Antibody Fv variants against a DUF2783 domain-containing protein

The binder covers a surface of a DUF2783 domain-containing protein formed by a charged helical stretch, the loop that follows it, and a helical region nearer the C terminus. All structures and binding effects described here are computed, not measured.

Target sequence: MPGITDPDELKFLESVFEEACRVSKVSRDSPEAENMALKLMLLHQSGVDDRGQLLEATIALADPDADQG

Starting antibody Fv: VH: EVQLVQSGAEVKKPGSSVKVSCKASGYTFSSSVMSWVRQAPGQGLEWMGEIDTNSGNTYYAQKFQGRVTITADESTSTAYMELSSLRSEDTAVYYCARDGDFGDPALAYWGQGTLVTVSS VL: NFMLTQPHSVSESPGKTVTISCTRSSGNIRIYYVQWYQQRPGSAPTTVIYRSNKRPSGVPDRFSGSIDSSSNSASLTISGLKTEDEADYYCQSYDSSLSEYVFGGGTKLTVL

The two are predicted to dock like this:
Amino acid sequence: MPGITDPDELKFLESVFEEACRVSKVSRDSPEAENMALKLMLLHQSGVDDRGQLLEATIALADPDADQG
Amino acid sequence: EVQLVQSGAEVKKPGSSVKVSCKASGYTFSSSVMSWVRQAPGQGLEWMGEIDTNSGNTYYAQKFQGRVTITADESTSTAYMELSSLRSEDTAVYYCARDGDFGDPALAYWGQGTLVTVSS
Amino acid sequence: NFMLTQPHSVSESPGKTVTISCTRSSGNIRIYYVQWYQQRPGSAPTTVIYRSNKRPSGVPDRFSGSIDSSSNSASLTISGLKTEDEADYYCQSYDSSLSEYVFGGGTKLTVL
């Protein structure tokens, strides 16, 4: 996670990112994963600190076919 | 050409451990997640855990936490699942599966299964 | 944690359409992808649906998946039923509170 200097914050965000990729079936080396990592960092910087909220928002960004139920 | 080939059937006594291997070929081993799923005779599928072969991080179902250990050896493209303190209810077919981790689930493949029988 | 509830069995005639439901007891079915697996007798499972509505290469387009947010359920629909579709079908989704996957109890499809 470039731009993160606090080791605990880095660990936290990397944990969320790894889980989001795992659940979304997205390769960590893919353009989709790069977009997810960027969006995760921006959400956190905007004040979203809850792990569940970060995870759910990041997963929604990985689903290009998301439907309105 | 993706193949997951598992080790052969085992007969074990209660209280012992079993280690099942899953040798992968036809793709880049370190770029995937390898899952382990079991099925007791006449029963449904049960997720046991998985390993991210890139990071080495493991995830285990709560039911098996403390008894299951999943490992991987990139040099041989082989994943392992070890289940300890075996009981008769651990009698099952154990599957490894590579399930869609690279945004292309067409690569989702299952091993042939390994029967583990736990009896005295 | 949660359960995924499937009907125990369903049956239908060749050429007809069947739908197998998978209801999530808590948490939102739309957030976490649903996979569907087919297991013919004596065989390892195979994936027929991933990411709730997508087919792996080699799976016929008569297999489709869908989500219904109002009933908090996923569905596997098989049209043009063939005798080789006779199998057990399992849904799967993710439990973020335990970081683990959950399978449904399975549905035995009989093609009469």

Numbering is sequential along each chain and follows no antibody scheme. In the starting model, heavy-chain CDR-H2 faces target E18, R22 and R28, and CDR-H3 reaches target K25. The light chain lies along target E19 to K25 and extends to E56, I59 and D67. Each design is made from the current lead and compared with it, beginning with this Fv.

Design 1. As a result of heavy-chain D52E, predicted affinity is essentially neither gained nor lost. The CDR-H2 aspartate forms a salt bridge with target R28 but sits near the like charge of target E18. The longer glutamate keeps the bridge without that close approach, and light-chain S99 gains a hydrogen bond to target E19. These apparently favorable changes bring no clear benefit, and the replacement is not kept.

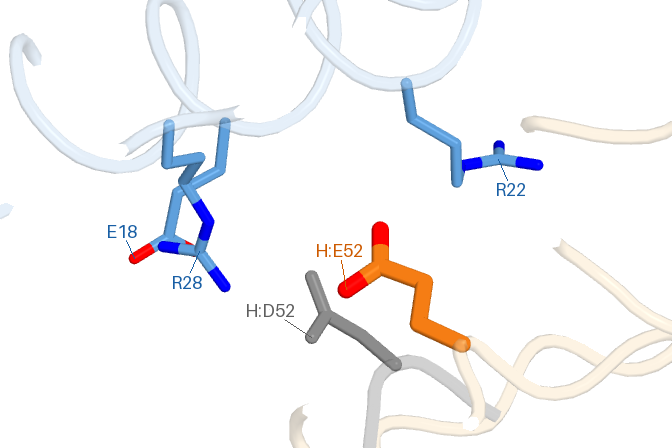
Heavy-chain D52E, with the old side chain in gray, the new one in orange, and target E18, R22 and R28 in blue. Here and below, any dashes link polar atoms that lie close in one sampled model; the text counts only contacts that most of the models share.

Design 2. The modelled interaction of the heavy-chain S55N variant keeps about the strength of the current lead. The CDR-H2 serine hydrogen-bonds to target E18, whereas asparagine finds no lasting partner. Heavy-chain D52 also ceases to crowd target E18, so reduced repulsion may offset the lost bond. Serine stays.

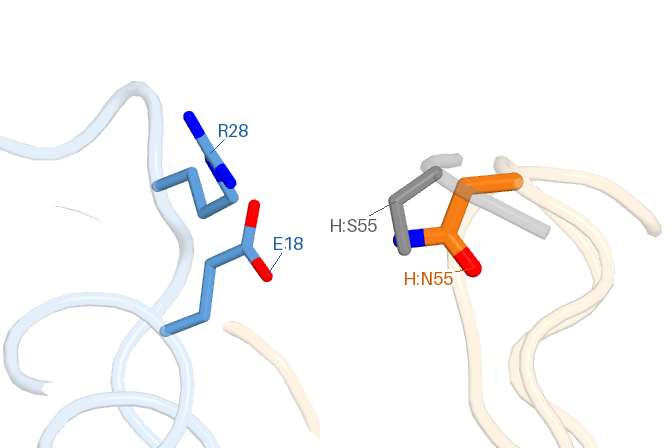
Heavy-chain S55N with target E18 and R28.

Design 3. Heavy-chain S55L leaves the Fv an about equally good binder in the prediction. Leucine cannot make the hydrogen bond to target E18 and only grazes target R28. The close approach of heavy-chain D52 to target E18 disappears, as does a hydrogen bond from light-chain Y101 to target K25. With design 2, this suggests that the serine's bond is dispensable. The current lead is unchanged.

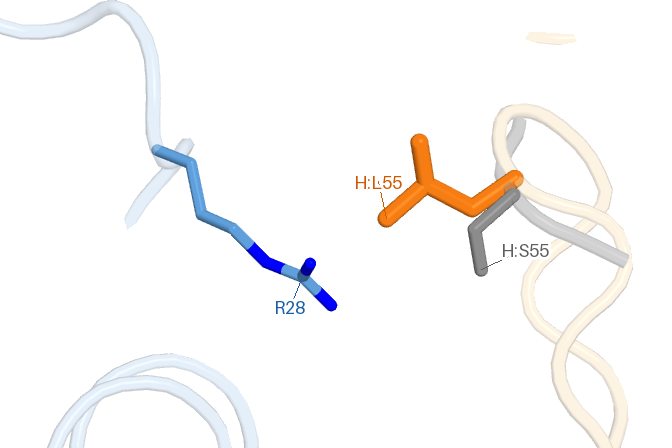
Heavy-chain S55L with target R28, the old binder laid onto the new pose.

Design 4. For heavy-chain Y59L with light-chain S99N and Y101S, the takeaway is that predicted binding deteriorates. In the current lead, heavy-chain Y59 hydrogen-bonds to target E18 and lies against R22. In CDR-L3, Y101 bonds to target K25 and the R22 backbone, while light-chain S99 only brushes target E19 and R22. The variant cannot be placed reliably on the target. Losing both tyrosines is a plausible cause, but no replacement is isolated, and none is kept.

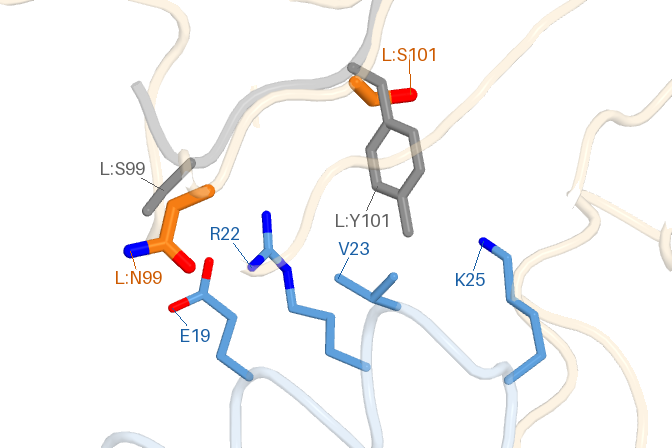
Light-chain Y101S and S99N laid onto the earlier pose, with target E19, R22, V23 and K25.

Design 5. Given heavy-chain D99E, F102S and D104N, the Fv will likely bind the target better. All three lie in CDR-H3. E99 keeps the aspartate's salt bridge to target K25 and also packs against that lysine. S102 gives up the phenylalanine's glancing contact with target K25, V26 and S27, and position 104 has no persistent contact before or after. The pose shifts: heavy-chain P105 meets target K25, light-chain I31 meets target I59 and A60, and light-chain Y33 leaves target S24. Closer packing around the lysine may contribute, although credit cannot be divided among the replacements. This design becomes the current lead.

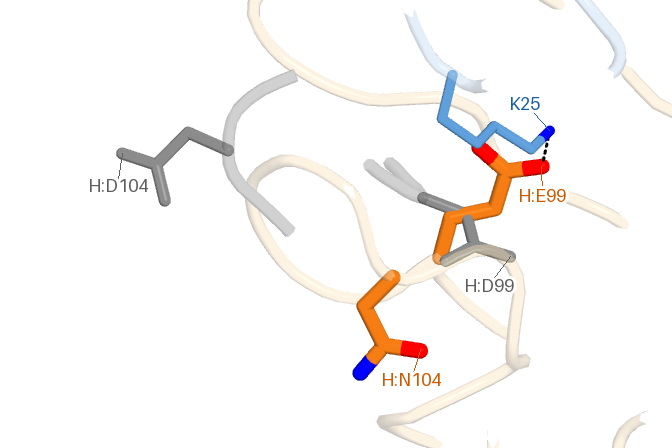
Heavy-chain D99E and D104N with target K25.

Design 6. The prediction for heavy-chain E50M places it far below the current lead. The CDR-H2 glutamate forms a salt bridge with target R22. Methionine has similar reach but no charge, and the variant has no dependable bound arrangement. The arginine appears to need an acidic partner here, so E50 stays.

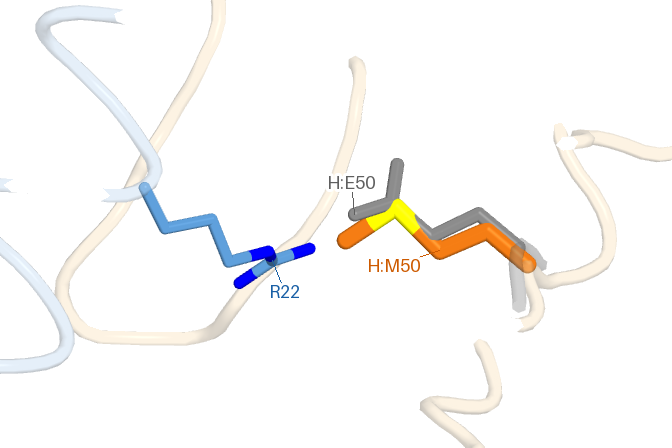
Heavy-chain E50M laid onto the earlier pose, with target R22.

Design 7. As a result of heavy-chain Y59E, much predicted affinity is lost. The CDR-H2 tyrosine rests against target R22. Glutamate could in principle pair with that arginine, yet no credible complex emerges. A flat ring probably suits this spot better than another acid near target E18 and E19. The tyrosine is retained.

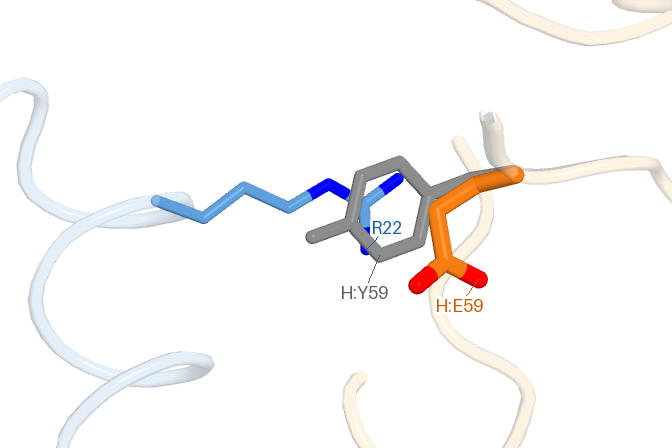
Heavy-chain Y59E laid onto the earlier pose, with target R22.

Design 8. The computed interaction of the light-chain G27R variant roughly matches that of the current lead. The CDR-L1 glycine hardly reaches target E56, whereas arginine forms a salt bridge with it. Meanwhile, light-chain I31 loses contact with target A60. The new pair may only just repay that loss and the cost of ordering a flexible side chain. The replacement is not carried forward.

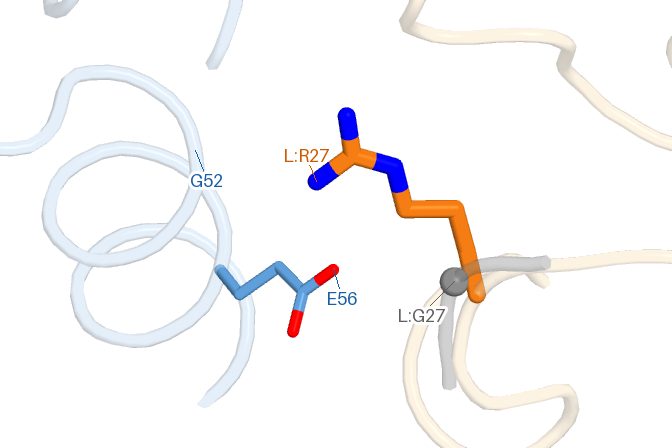
Light-chain G27R with target G52 and E56.

Design 9. Heavy-chain V33Y makes the Fv a stronger predicted binder. The short CDR-H1 valine has no consistent contact, while tyrosine reaches both target R22 and K25. As the pose shifts, heavy-chain E50 gains a salt bridge to target K25 and heavy-chain E99 loses its own. Light-chain Y101 bonds to the target R22 backbone, while heavy-chain P105 and light-chain I31 lose their packing against target K25 and A60, respectively. A broad ring against two long basic side chains plausibly outweighs these losses. This design becomes the current lead.

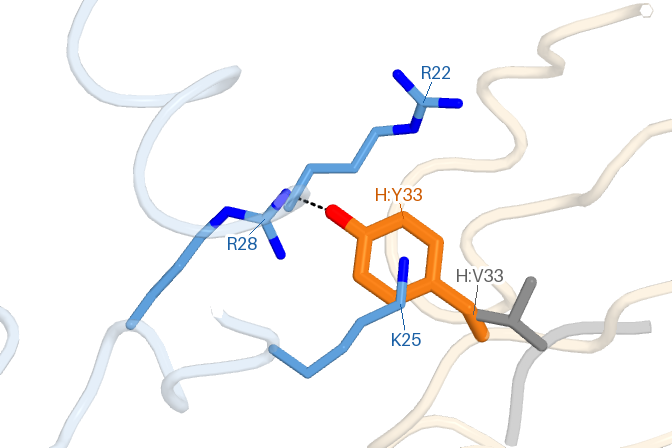
Heavy-chain V33Y with target R22, K25 and R28.

Design 10. With light-chain Y94M, modelled binding deteriorates. The CDR-L3 tyrosine hydrogen-bonds to target E19 and packs against E19 and V23. Methionine keeps only the nonpolar contact with target V23, and light-chain Y101 loses its bond to the target R22 backbone. This mixed polar and nonpolar patch seems better served by tyrosine, which stays.

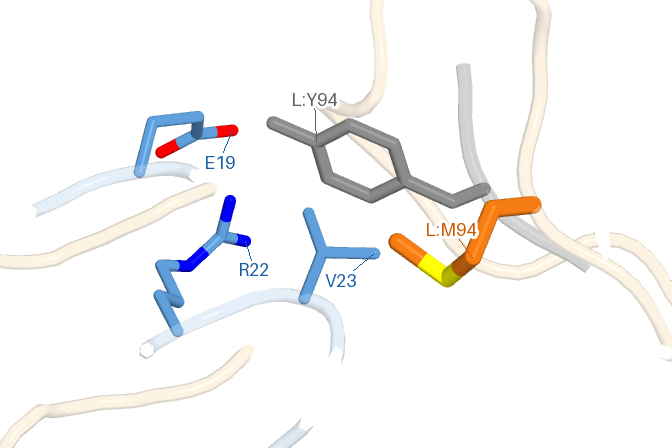
Light-chain Y94M with target E19, R22 and V23.

Design 11. If the Fv is given heavy-chain E50S, it is expected to bind far worse. The glutamate now bridges both target R22 and K25. Serine is short and neutral, and the variant's placement is uncertain. Since the longer methionine also fares badly, the missing charge is the likeliest shared cause. The current lead stands.

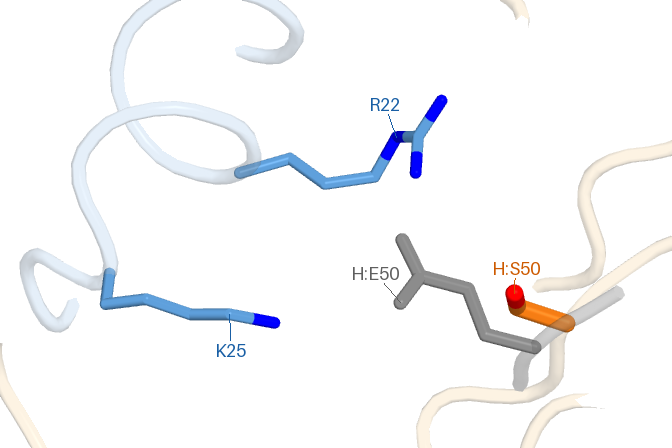
Heavy-chain E50S with target R22 and K25.

Design 12. Computation places heavy-chain S102F above the current lead. The CDR-H3 serine, which by now hydrogen-bonds to the target S27 backbone, reverts to phenylalanine and packs against target P64, a favorable pairing of aromatic and proline rings. In the shifted pose, heavy-chain Y33 trades target R22 for packing and a backbone hydrogen bond at V26, and heavy-chain S35 bonds to target K25. Light-chain Y32 leaves target I59, and light-chain R51 loses a salt bridge to target D63. The result suggests that F102S is not the source of the gain in design 5, although the surroundings differ. This design becomes the current lead.

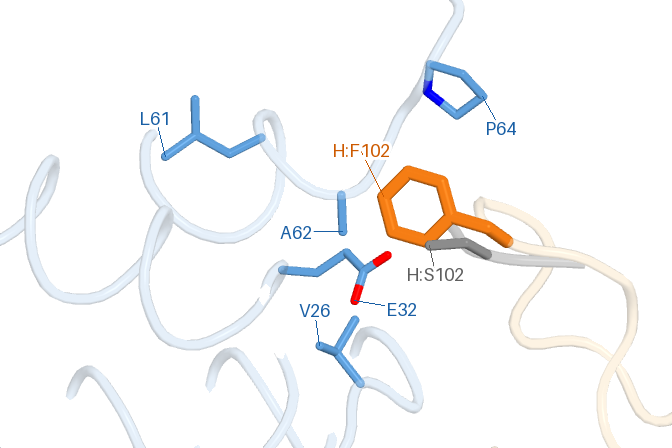
Heavy-chain S102F with target V26, E32, L61, A62 and P64, the old binder laid onto the new pose.

Design 13. As a result of heavy-chain D52S and N54D with light-chain E100F, predicted affinity falls sharply. In the current lead, both CDR-H2 residues hydrogen-bond to target S27, and light-chain E100 only skims target R22. The variant yields no trustworthy pose. Disturbing the bonds to the target loop may matter, but the bulky new phenylalanine could also be responsible. None of the three is kept.

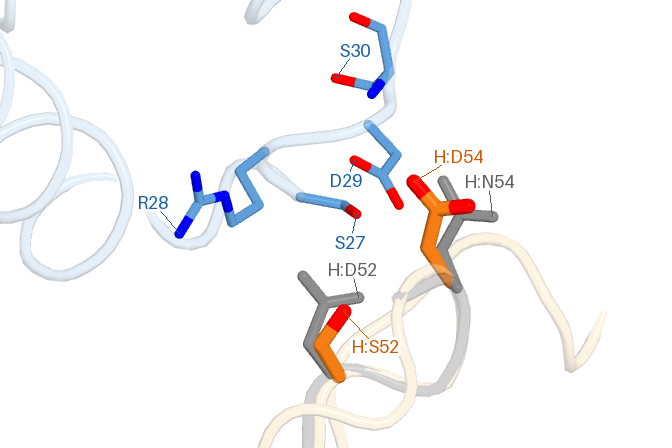
Heavy-chain N54D and D52S laid onto the earlier pose, with target S27, R28, D29 and S30.

Design 14. The modelled interaction of the light-chain R51Q variant loses much strength against the current lead. The CDR-L2 arginine hydrogen-bonds to the target A62 backbone and lies against D63, while the shorter, neutral glutamine holds no stable contact. The pose shifts, and heavy-chain Y33 leaves target K25 and V26 for R22. Heavy-chain E99 regains its bridge to target K25 and light-chain I31 meets target I59, evidently without compensating. The arginine may anchor the whole Fv's orientation, and it stays.

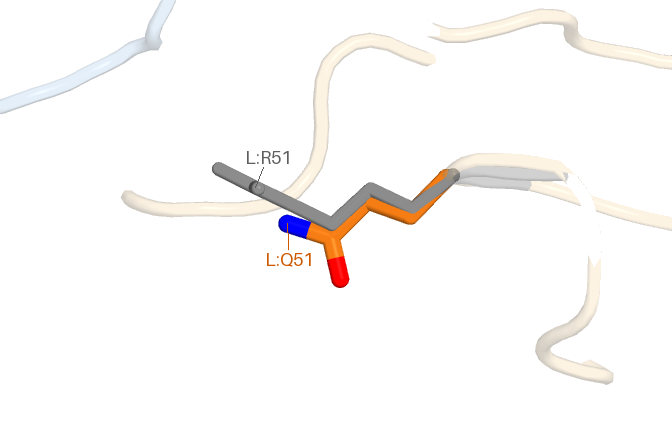
Light-chain R51Q, with the old binder laid onto the new pose.

Design 15. Heavy-chain G103R and P105M with light-chain Y32V leave the Fv a far weaker predicted binder. In CDR-H3, G103 lightly touches target A62 and P64, and heavy-chain P105 packs against target S24 and K25. Light-chain Y32 bonds to target E19 and covers E19, V23 and L55. No reliable complex is obtained. Crowding by arginine, an altered loop shape and loss of the tyrosine are all possible causes that this design cannot separate. The current lead is retained.

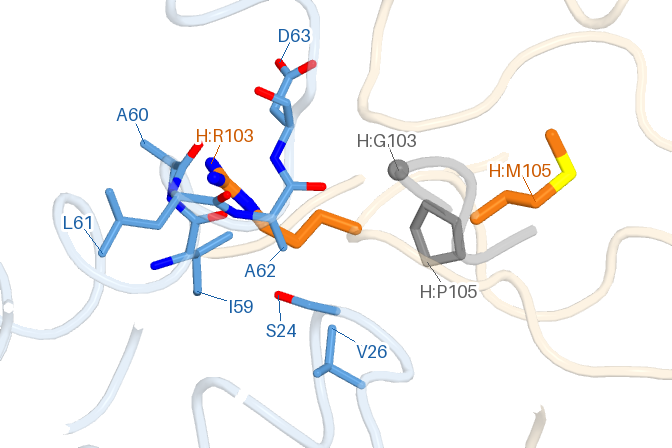
Heavy-chain G103R and P105M laid onto the earlier pose, with target S24, V26 and I59 through D63.

Design 16. For light-chain K54H, the result is that computed binding deteriorates greatly. The CDR-L2 lysine forms salt bridges with target D63 and D65. Histidine, shorter and mostly neutral, manages only a hydrogen bond and packing with target D65. Light-chain Y94 gains a bond to target R22, but heavy-chain Y33 releases target V26 and heavy-chain D52 loses its bond to target S27. The paired aspartates appear to need a full positive charge, so lysine stays.

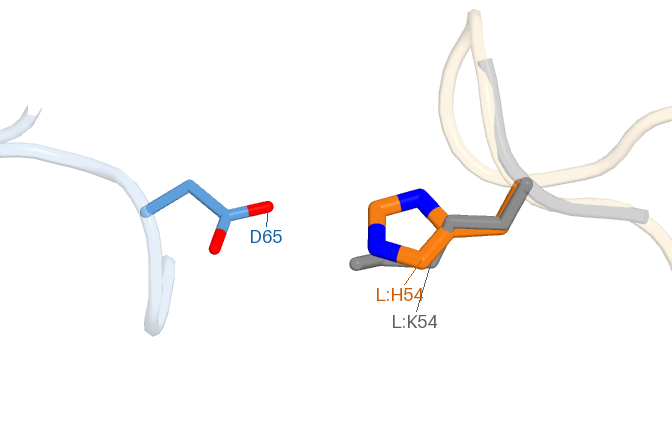
Light-chain K54H with target D65, the old binder laid onto the new pose.

Design 17. Given heavy-chain S35T and Y59L with light-chain Y94F, the Fv is expected to bind far worse. In the current lead, heavy-chain S35 bonds to target K25, heavy-chain Y59 engages target E18 and R22, and light-chain Y94 covers target E19, R22 and V23. The variant adopts a different pose in which none of the new side chains maintains contact. Y59L also appears in design 4, but neither design isolates it. These replacements are not kept.

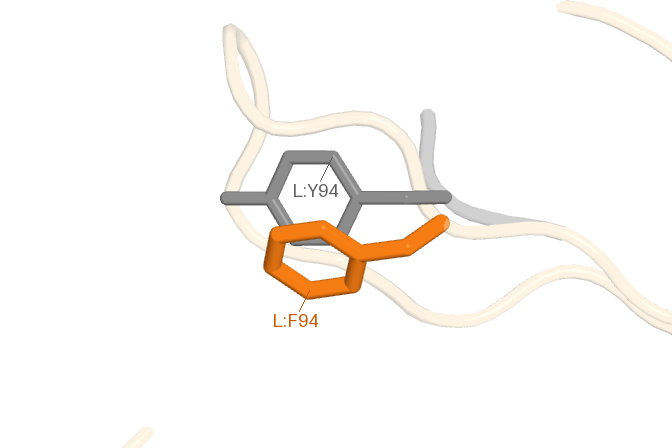
Light-chain Y94F, with the old binder laid onto the new pose.

The best design overall is design 12, which is predicted to bind far better than the start. It carries heavy-chain V33Y, D99E and D104N, with F102 restored and the light chain unchanged.

Final sequence: VH: EVQLVQSGAEVKKPGSSVKVSCKASGYTFSSSYMSWVRQAPGQGLEWMGEIDTNSGNTYYAQKFQGRVTITADESTSTAYMELSSLRSEDTAVYYCAREGDFGNPALAYWGQGTLVTVSS VL: NFMLTQPHSVSESPGKTVTISCTRSSGNIRIYYVQWYQQRPGSAPTTVIYRSNKRPSGVPDRFSGSIDSSSNSASLTISGLKTEDEADYYCQSYDSSLSEYVFGGGTKLTVL

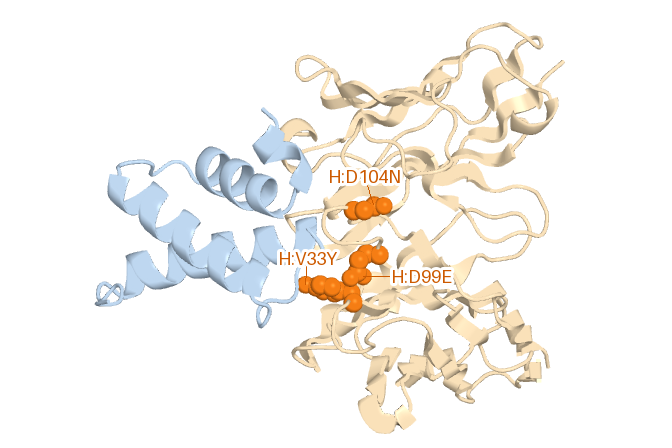
The whole final complex, with the target in pale blue, the binder in pale orange, and side chains that differ from the start as orange spheres.

Against this target, the predictions favor a binder that meets target R22 and K25 with an acid surrounded by aromatic rings. Heavy-chain E50 supplies the charge, and tyrosines at heavy-chain 33 and 59 and light-chain 94 pack along the same helix and loop. Near the target's C terminus, they favor long basic side chains, light-chain R51 and K54, facing target A62, D63 and D65, with heavy-chain F102 against target P64. Heavy-chain S35, N54, E99 and P105 and light-chain Y32 and Y101 also line the modelled interface, but they are changed only in combinations, so their individual worth is uncertain.

The predictions argue against neutralizing heavy-chain E50 or light-chain R51 and K54, and against exchanging the contacting rings for small or flexible side chains. They show little to gain from asparagine or leucine at heavy-chain 55, a longer acid at heavy-chain 52, or an added salt bridge from light-chain 27 to target E56.